A minibinder against an aspartate/ornithine carbamoyltransferase domain

An arginine projects from a helix of the target, an aspartate/ornithine carbamoyltransferase Asp/Orn-binding domain-containing protein, and places a positive charge beside a surface rich in leucine and phenylalanine. All structures and outcomes here are computed: a model's score for the interface settles each comparison, and nothing is assayed.

Target sequence: MTIEEVFGTRDLSGMKVCVSWAFAPSYAKPMSVPQGLALLLPRFGADLTIARPPEYRLMPHLMERAHRLARAGGGSITEAADMDEGFAGAQVVYPKSWGAEHLFGNEPEALALNARYRDWICDGRRMALAADDAIYMHCLPADRGHEVTDEVIDGERSVVFEEAANRLHTGKAVMALTMGGYPEQK

Starting binder: NEEYLEEILEEILEAAENGDYDEIAELFEEVYDSGSHDEFFEVFVDYIEENPDPNPYDYIIIIQYF

Predicted structure:
Amino acid sequence: MTIEEVFGTRDLSGMKVCVSWAFAPSYAKPMSVPQGLALLLPRFGADLTIARPPEYRLMPHLMERAHRLARAGGGSITEAADMDEGFAGAQVVYPKSWGAEHLFGNEPEALALNARYRDWICDGRRMALAADDAIYMHCLPADRGHEVTDEVIDGERSVVFEEAANRLHTGKAVMALTMGGYPEQK
Amino acid sequence: NEEYLEEILEEILEAAENGDYDEIAELFEEVYDSGSHDEFFEVFVDYIEENPDPNPYDYIIIIQYF
């Protein structure tokens, strides 16, 4: 199964998607993927839940645009503070770590905050809360044993985009964002 | 500048339509090497908002490279 088989139609109406924060040891993962998914999927009709700890807000200006695009496209965006709530009944789950924007440049506080949410892992129990035919997605590389268990990412429900995993500048992009963190938008 | 990044995005969109994933990666490399990654994300967001596309597949592919 490929991303084209999942998203090869322009109408995602009725598709329940959970984009979830997930724990990773790195304190400053990029926010670009969860924000891009929030801007895109509801515009094409998906019902999106963003599951995250309270401190891991996505950027307000982008979320305002995402809500506008959702209204225009017939989709929806809701937020949940509990990973189980986000997974419940979802047909697609996309757990991925991202950094806490307000702790940009403050590694000790960011690591301390991150450690409070170590139980935000996509495992077999959480996949069982999702729809019976739910799929797991990640842009790769995934942090095995933290973001997701090996059983889930290597399982039959896993649909990952392997071509992006070979991108030449993943290390450069991470260093640029980590060294400066995510810029505060506007 | 924004016009330059818009040209890069058009090339990436064409590459995505053609399944040329190596070209997508090279074009993203050019953006990163210029230090324009965050500005480029904003260009992409503007494009999504302004351009209804009947198929979200290309956008999903491109998001994976950010």

That arginine, R65, initially forms salt bridges with E42, D46 and E49 on helix 3 of the binder. Helix 4 lies across the target's L40, F44 and F161, and helix 2 meets its F161, E163 and R167. Mutations always refer to the binder. Each design derives from the current lead, the best design so far, and is compared with it.

A25R/D46L/E49K is a large predicted loss against the starting binder. No reliable pose emerges, so the new contacts are unknown. D46 and E49 both pair with target R65 in the starting complex, and A25 in helix 2 rests against target R167. Removing acids and bringing positive charges toward arginines plausibly turns attraction into repulsion.

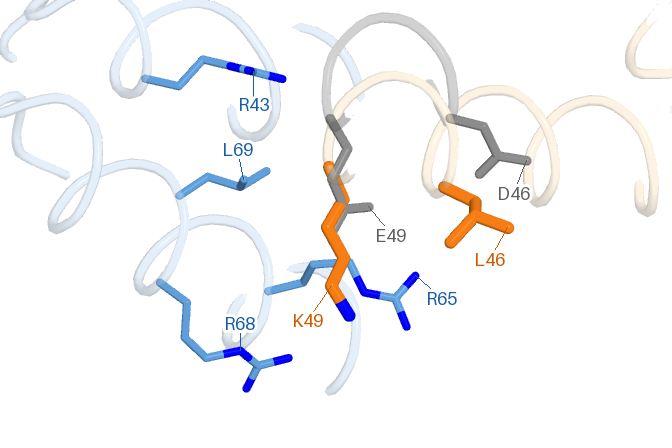
E49K and D46L beside target R43, R65, R68 and L69, with old side chains gray, new ones orange and target residues blue. In every panel, a dashed line is a polar contact in that particular model; the text goes by what most predictions agree on, which may be fewer bonds.

F41L/N51E/Y57F is level by the score and is not kept. The smaller L41 in helix 3 only grazes target S32, Q35, G36 and L39, which phenylalanine covers, and loop residue 51 loses a backbone hydrogen bond to target R43. In helix 4, F57 retains target I3 and E4 and adds F7, so gains and losses may cancel.

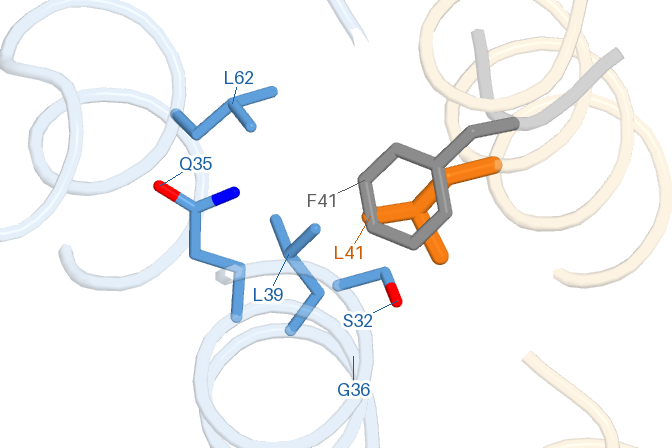
F41L with target S32, Q35, G36, L39 and L62.

E29G/P54W/P56L brings no appreciable predicted change, and the starting binder remains the current lead. In helix 4, L56 trades target T9 and R10 for the nonpolar F7, L12 and L40. The bulky W54 merely brushes target R10 and F44, however, and binder Y21 loses its packing, perhaps offsetting any benefit.

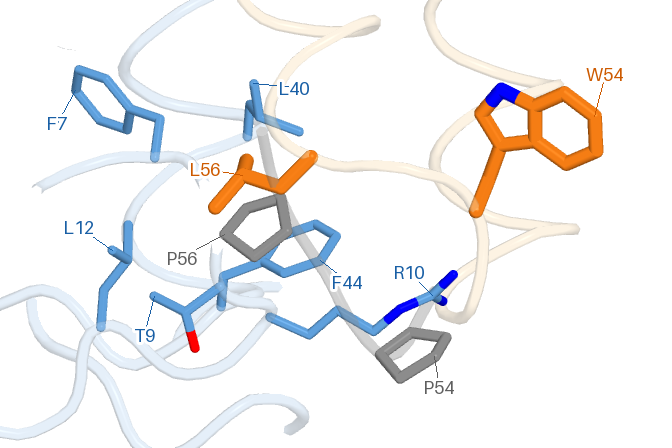
P56L and P54W near target F7, R10, L12, L40 and F44.

E42Y is expected to enhance affinity and becomes the current lead. This helix 3 position gives up its salt bridge to target R65, while the tyrosine hydrogen-bonds to target H61 and lies against H61, L62 and Y182. With D46 and E49 still available to the arginine, a ring that covers neighboring surface is apparently worth more than another acid.

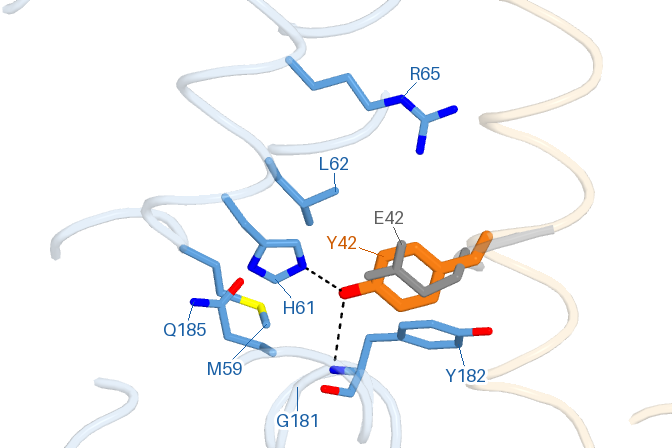
E42Y among target H61, L62, R65 and Y182.

Y32E/I63V/Y65F is superior by the score, and all three mutations are carried forward. In helix 4, V63 keeps target G36 and L40 but leaves V33 and L37, while F65 retains only F161. Position 32 in helix 2 stays marginal. Binder Q64 gains packing against target Y94, but the mostly thinner contacts do not readily explain the improvement.

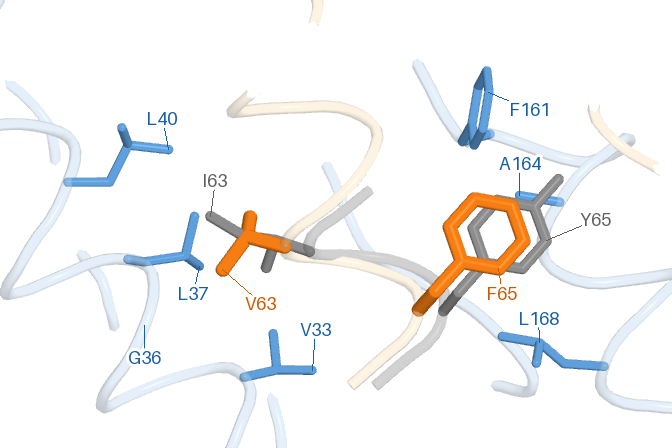
I63V and Y65F with target V33, G36, L37, L40, F161 and A164.

Y42E/P54A/Q64H is predicted to bind more weakly and is set aside. E42 regains target R65 at the expense of H61 and L62, reversing a favorable mutation, which probably accounts for some of the loss. H64 in helix 4 preserves the hydrogen bond to target Y94, and A54 remains peripheral; neither can be judged separately.

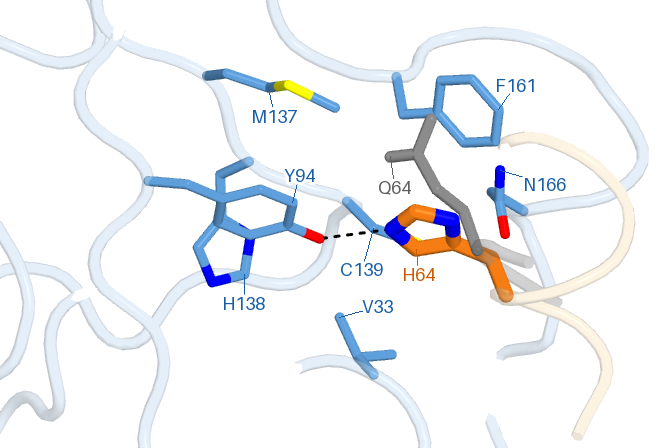
Q64H beside target V33, Y94, C139 and F161.

D46S/D53T/F65M is disfavored by the calculation. Serine cannot replace the salt bridge from D46 to target R65, a likely cost. M65 lies against target A164 instead of the F161 ring, and loop position 53 has little contact either way. Binder I48 and V63 also come away from target L40.

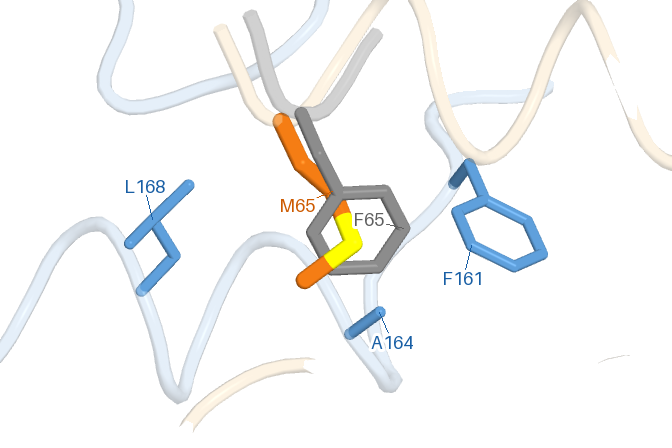
F65M near target F161, A164 and L168.

F44Y is inferior by the score. The binder's F44, in helix 3, has no consistent contact with the target, and tyrosine only skims target L40. Binder V63 loses that leucine, and E49 loses a backbone hydrogen bond to target R43, despite new contacts elsewhere with target T9 and R10. The added hydroxyl may sit poorly in nonpolar surroundings.

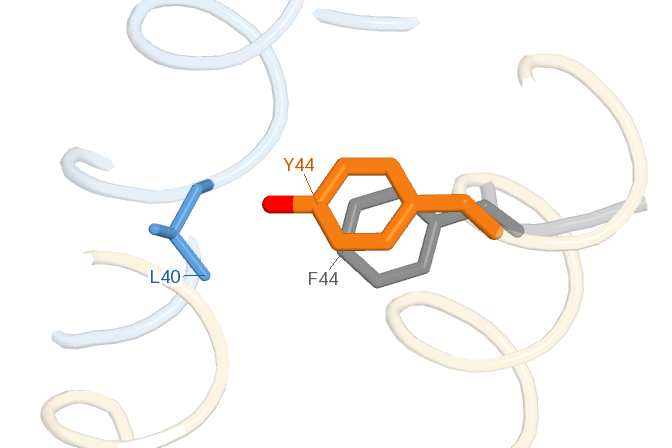
F44Y next to target L40.

Y21F/P54A/Y59L gives a predicted gain and becomes the current lead. F21 in helix 2 still meets target F161 and E163, L59 in helix 4 still meets L40 and F44, and A54 hardly engages the target. The new packing appears elsewhere: binder I48 against R43, V63 against L37, and Q64 against F161. Trimming the side chains may let the helices settle more closely, though no single mutation can be credited.

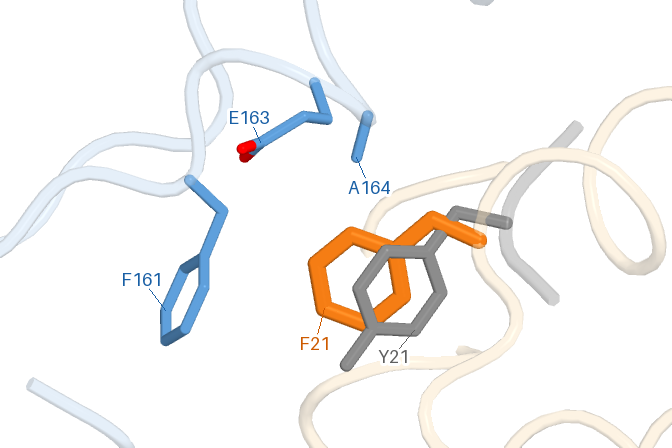
Y21F with target F161, E163 and A164.

E39Q leaves predicted affinity essentially unchanged and is not adopted. Neither the acid nor the amide makes a lasting target contact from this helix 3 position, which probably explains why its charge matters little.

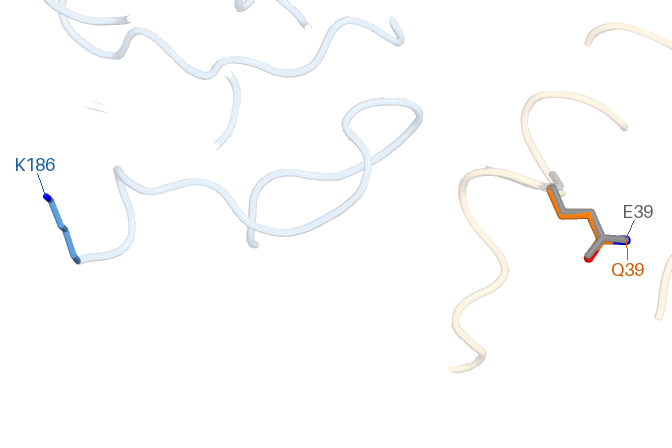
E39Q and target K186.

H37T/I48D/Y57V is strongly disfavored by the calculation, which cannot place the binder with confidence. In the current lead, I48 in helix 3 rests on target L40 and R43, Y57 covers I3, E4 and F7, and H37 is at the fringe. Forcing a charged aspartate against leucine is a plausible cause, and the short valine may add to the damage.

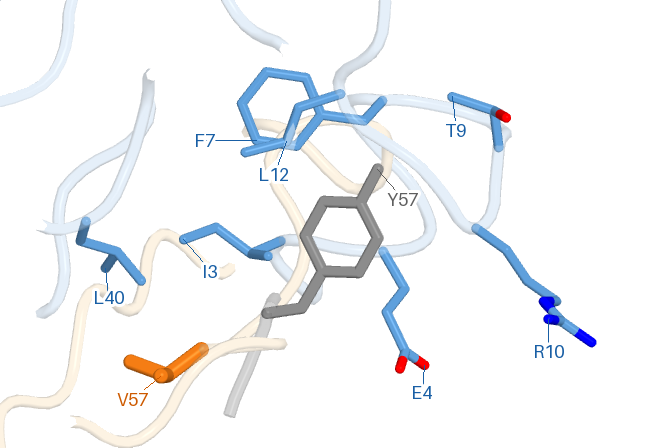
Y57V, with the variant laid onto the earlier design's pose, near target I3, E4, F7 and T9.

E29Y/N51V/P52W is expected to reduce affinity greatly. Y29 finds no stable partner, but in the loop V51 makes a backbone hydrogen bond to target R43, and W52 spreads over R43, L69, A72 and G73. The binder shifts, separating I60 from target L40 and loosening Q64 against target Y94. Proline, which scarcely meets the target, may serve to shape the loop between helices 3 and 4.

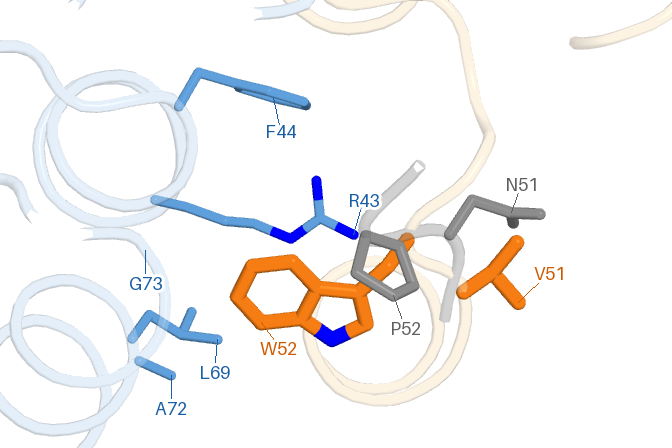
P52W and N51V beside target R43, F44, L69, A72 and G73.

P52Y/N55H/V63N is far inferior by the score. Y52 leans on target R43, while H55 and N63 hydrogen-bond to the target backbone at G8 and V33, respectively. Yet the pose moves again, and position 63 loses target L37. The new bonds apparently cannot repay the loss of proline, the placement of an amide on a nonpolar patch, or both.

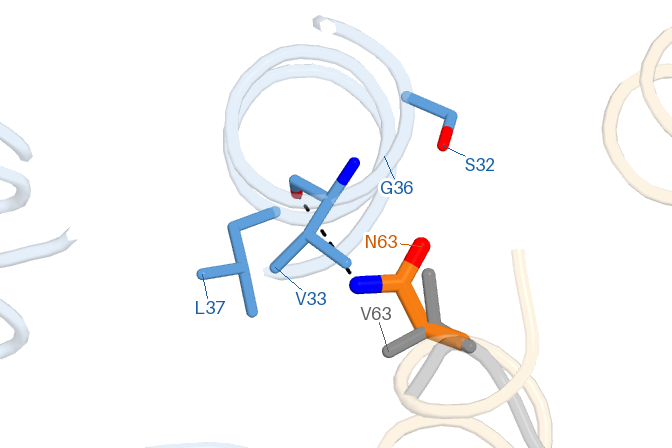
V63N, with the old binder laid onto the new pose, near target S32, V33, G36 and L37.

I48M/P52L/Y57M is predicted to bind much more weakly. M48 keeps target L40 and the backbone bond to R43, and L52 also bonds to R43 through the backbone. M57 holds only target F7, giving up I3, E4 and a hydrogen bond to the T9 backbone. Another displaced pose accompanies the replacement of P52, which strengthens the suspicion that loop geometry matters.

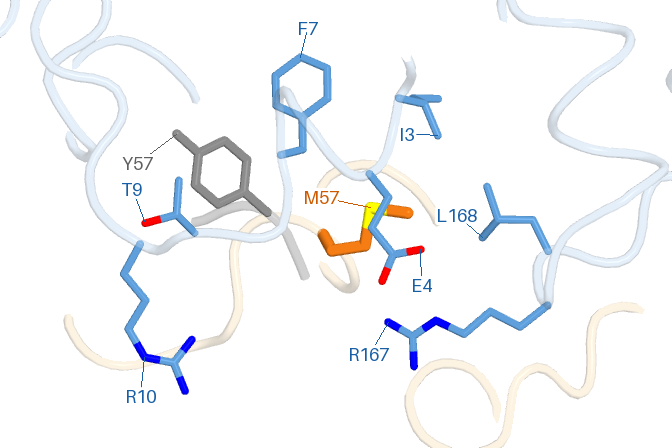
Y57M with target I3, E4, F7 and T9.

E49L/F65Y/F66E produces a large predicted loss, and the binder adopts a different pose. L49 reaches target L40, R43 and L69 but cannot form a salt bridge with R65. At the binder's C terminus, Y65 leaves target A164, and E66 lies against C139 without the former backbone bond to S32. Losing polar anchors at both ends of the site may let the binder reorient.

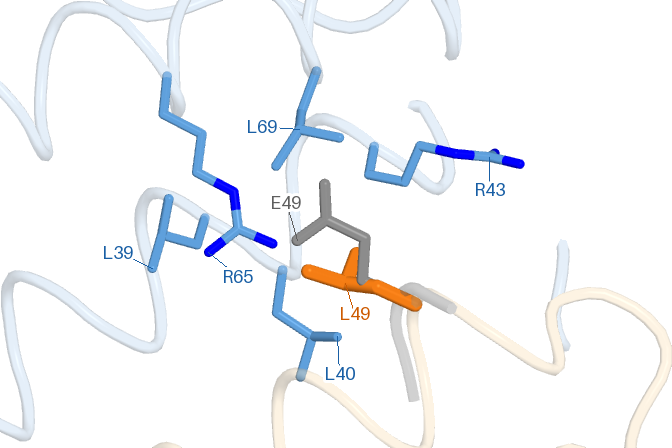
E49L, with the old binder laid onto the new pose, near target L40, R43, R65 and L69.

D38S/V45A/Y57R is neutral in the calculation, so the current lead stands. In helix 3, S38 sheds only faint contacts, and A45 draws back from target L39 and R65 as binder I48 picks up L39. R57 keeps target F7 alone. Since M57 has the same reduced footprint, that reduction by itself is unlikely to explain the earlier loss.

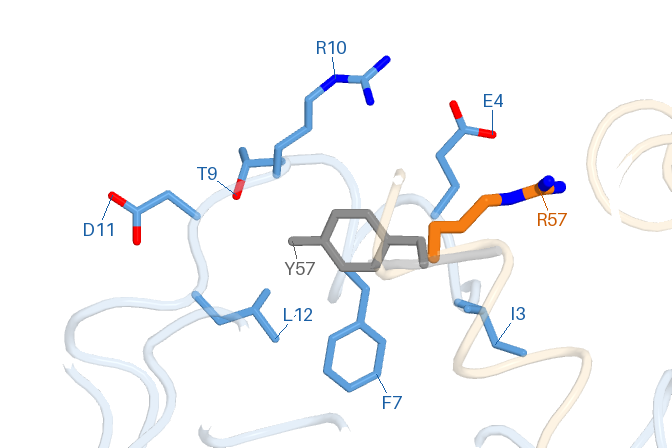
Y57R among target I3, E4, F7, T9 and R10.

E32P/D38N/E49M is expected to reduce affinity sharply. Positions 32 and 38 have little or no target contact before or after, although proline could distort helix 2. M49 touches target R65 and L69 but lacks the salt bridge and the backbone bond to R43. The binder slips, and its F41 leaves target L39 and L62, consistent with a role for E49 in positioning helix 3.

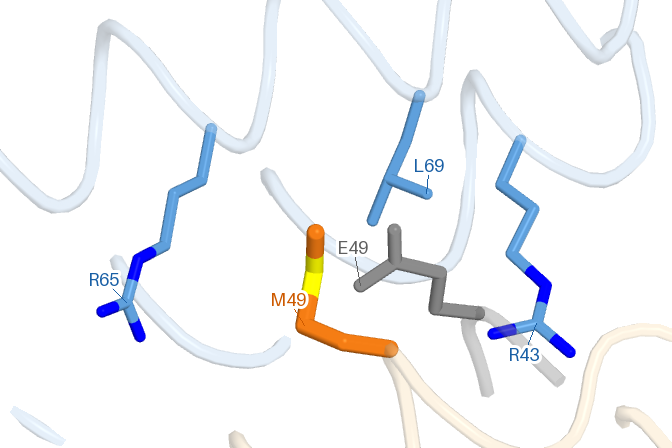
E49M beside target R43, R65 and L69.

The best design overall is the one completed by Y21F/P54A/Y59L. It carries Y21F/Y32E/E42Y/P54A/Y59L/I63V/Y65F, has a confidently modelled interface, and is predicted to bind far more tightly than the starting binder.

Final binder: NEEYLEEILEEILEAAENGDFDEIAELFEEVEDSGSHDEFFYVFVDYIEENPDANPYDLIIIVQFF

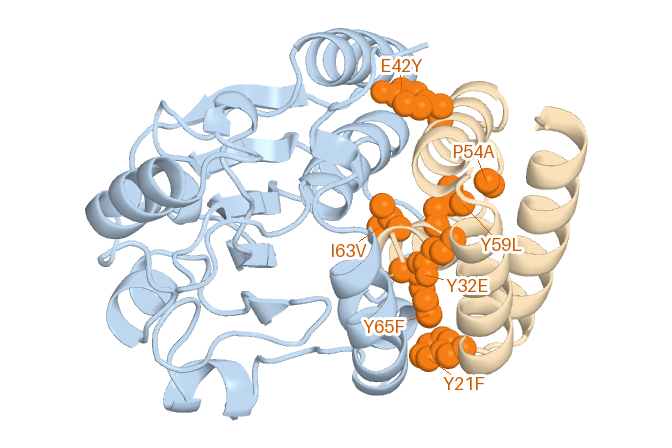
The final complex, with the target pale blue, the binder pale orange and side chains that differ from the start as orange spheres.

The predictions favor a binder whose helix 3 offers acids at 46 and 49 to target R65 and a tyrosine at 42 to target H61 and L62. That tyrosine is the only gain traced to a single mutation. Nonpolar side chains at binder positions 41, 48, 56, 59, 60 and 63 cover the target helix running through G36, L40 and F44, with leucine sufficient at 59 and valine at 63. At the other end, binder Q64 hydrogen-bonds to target Y94, phenylalanines at 21 and 65 meet the surface around target F161 and A164, and F66 makes a backbone bond to target S32. Binder positions 39, 54 and 57 appear to allow some variety.

The calculation disfavors a hydroxyl on binder F44. It also disfavors designs that remove the acid at 46 or 49, put a polar group at 48 or 63, or replace P52, although each of those lessons rests on combined mutations. Added contacts are best avoided when they displace the two main helices from the arginine and the nonpolar surface beside it.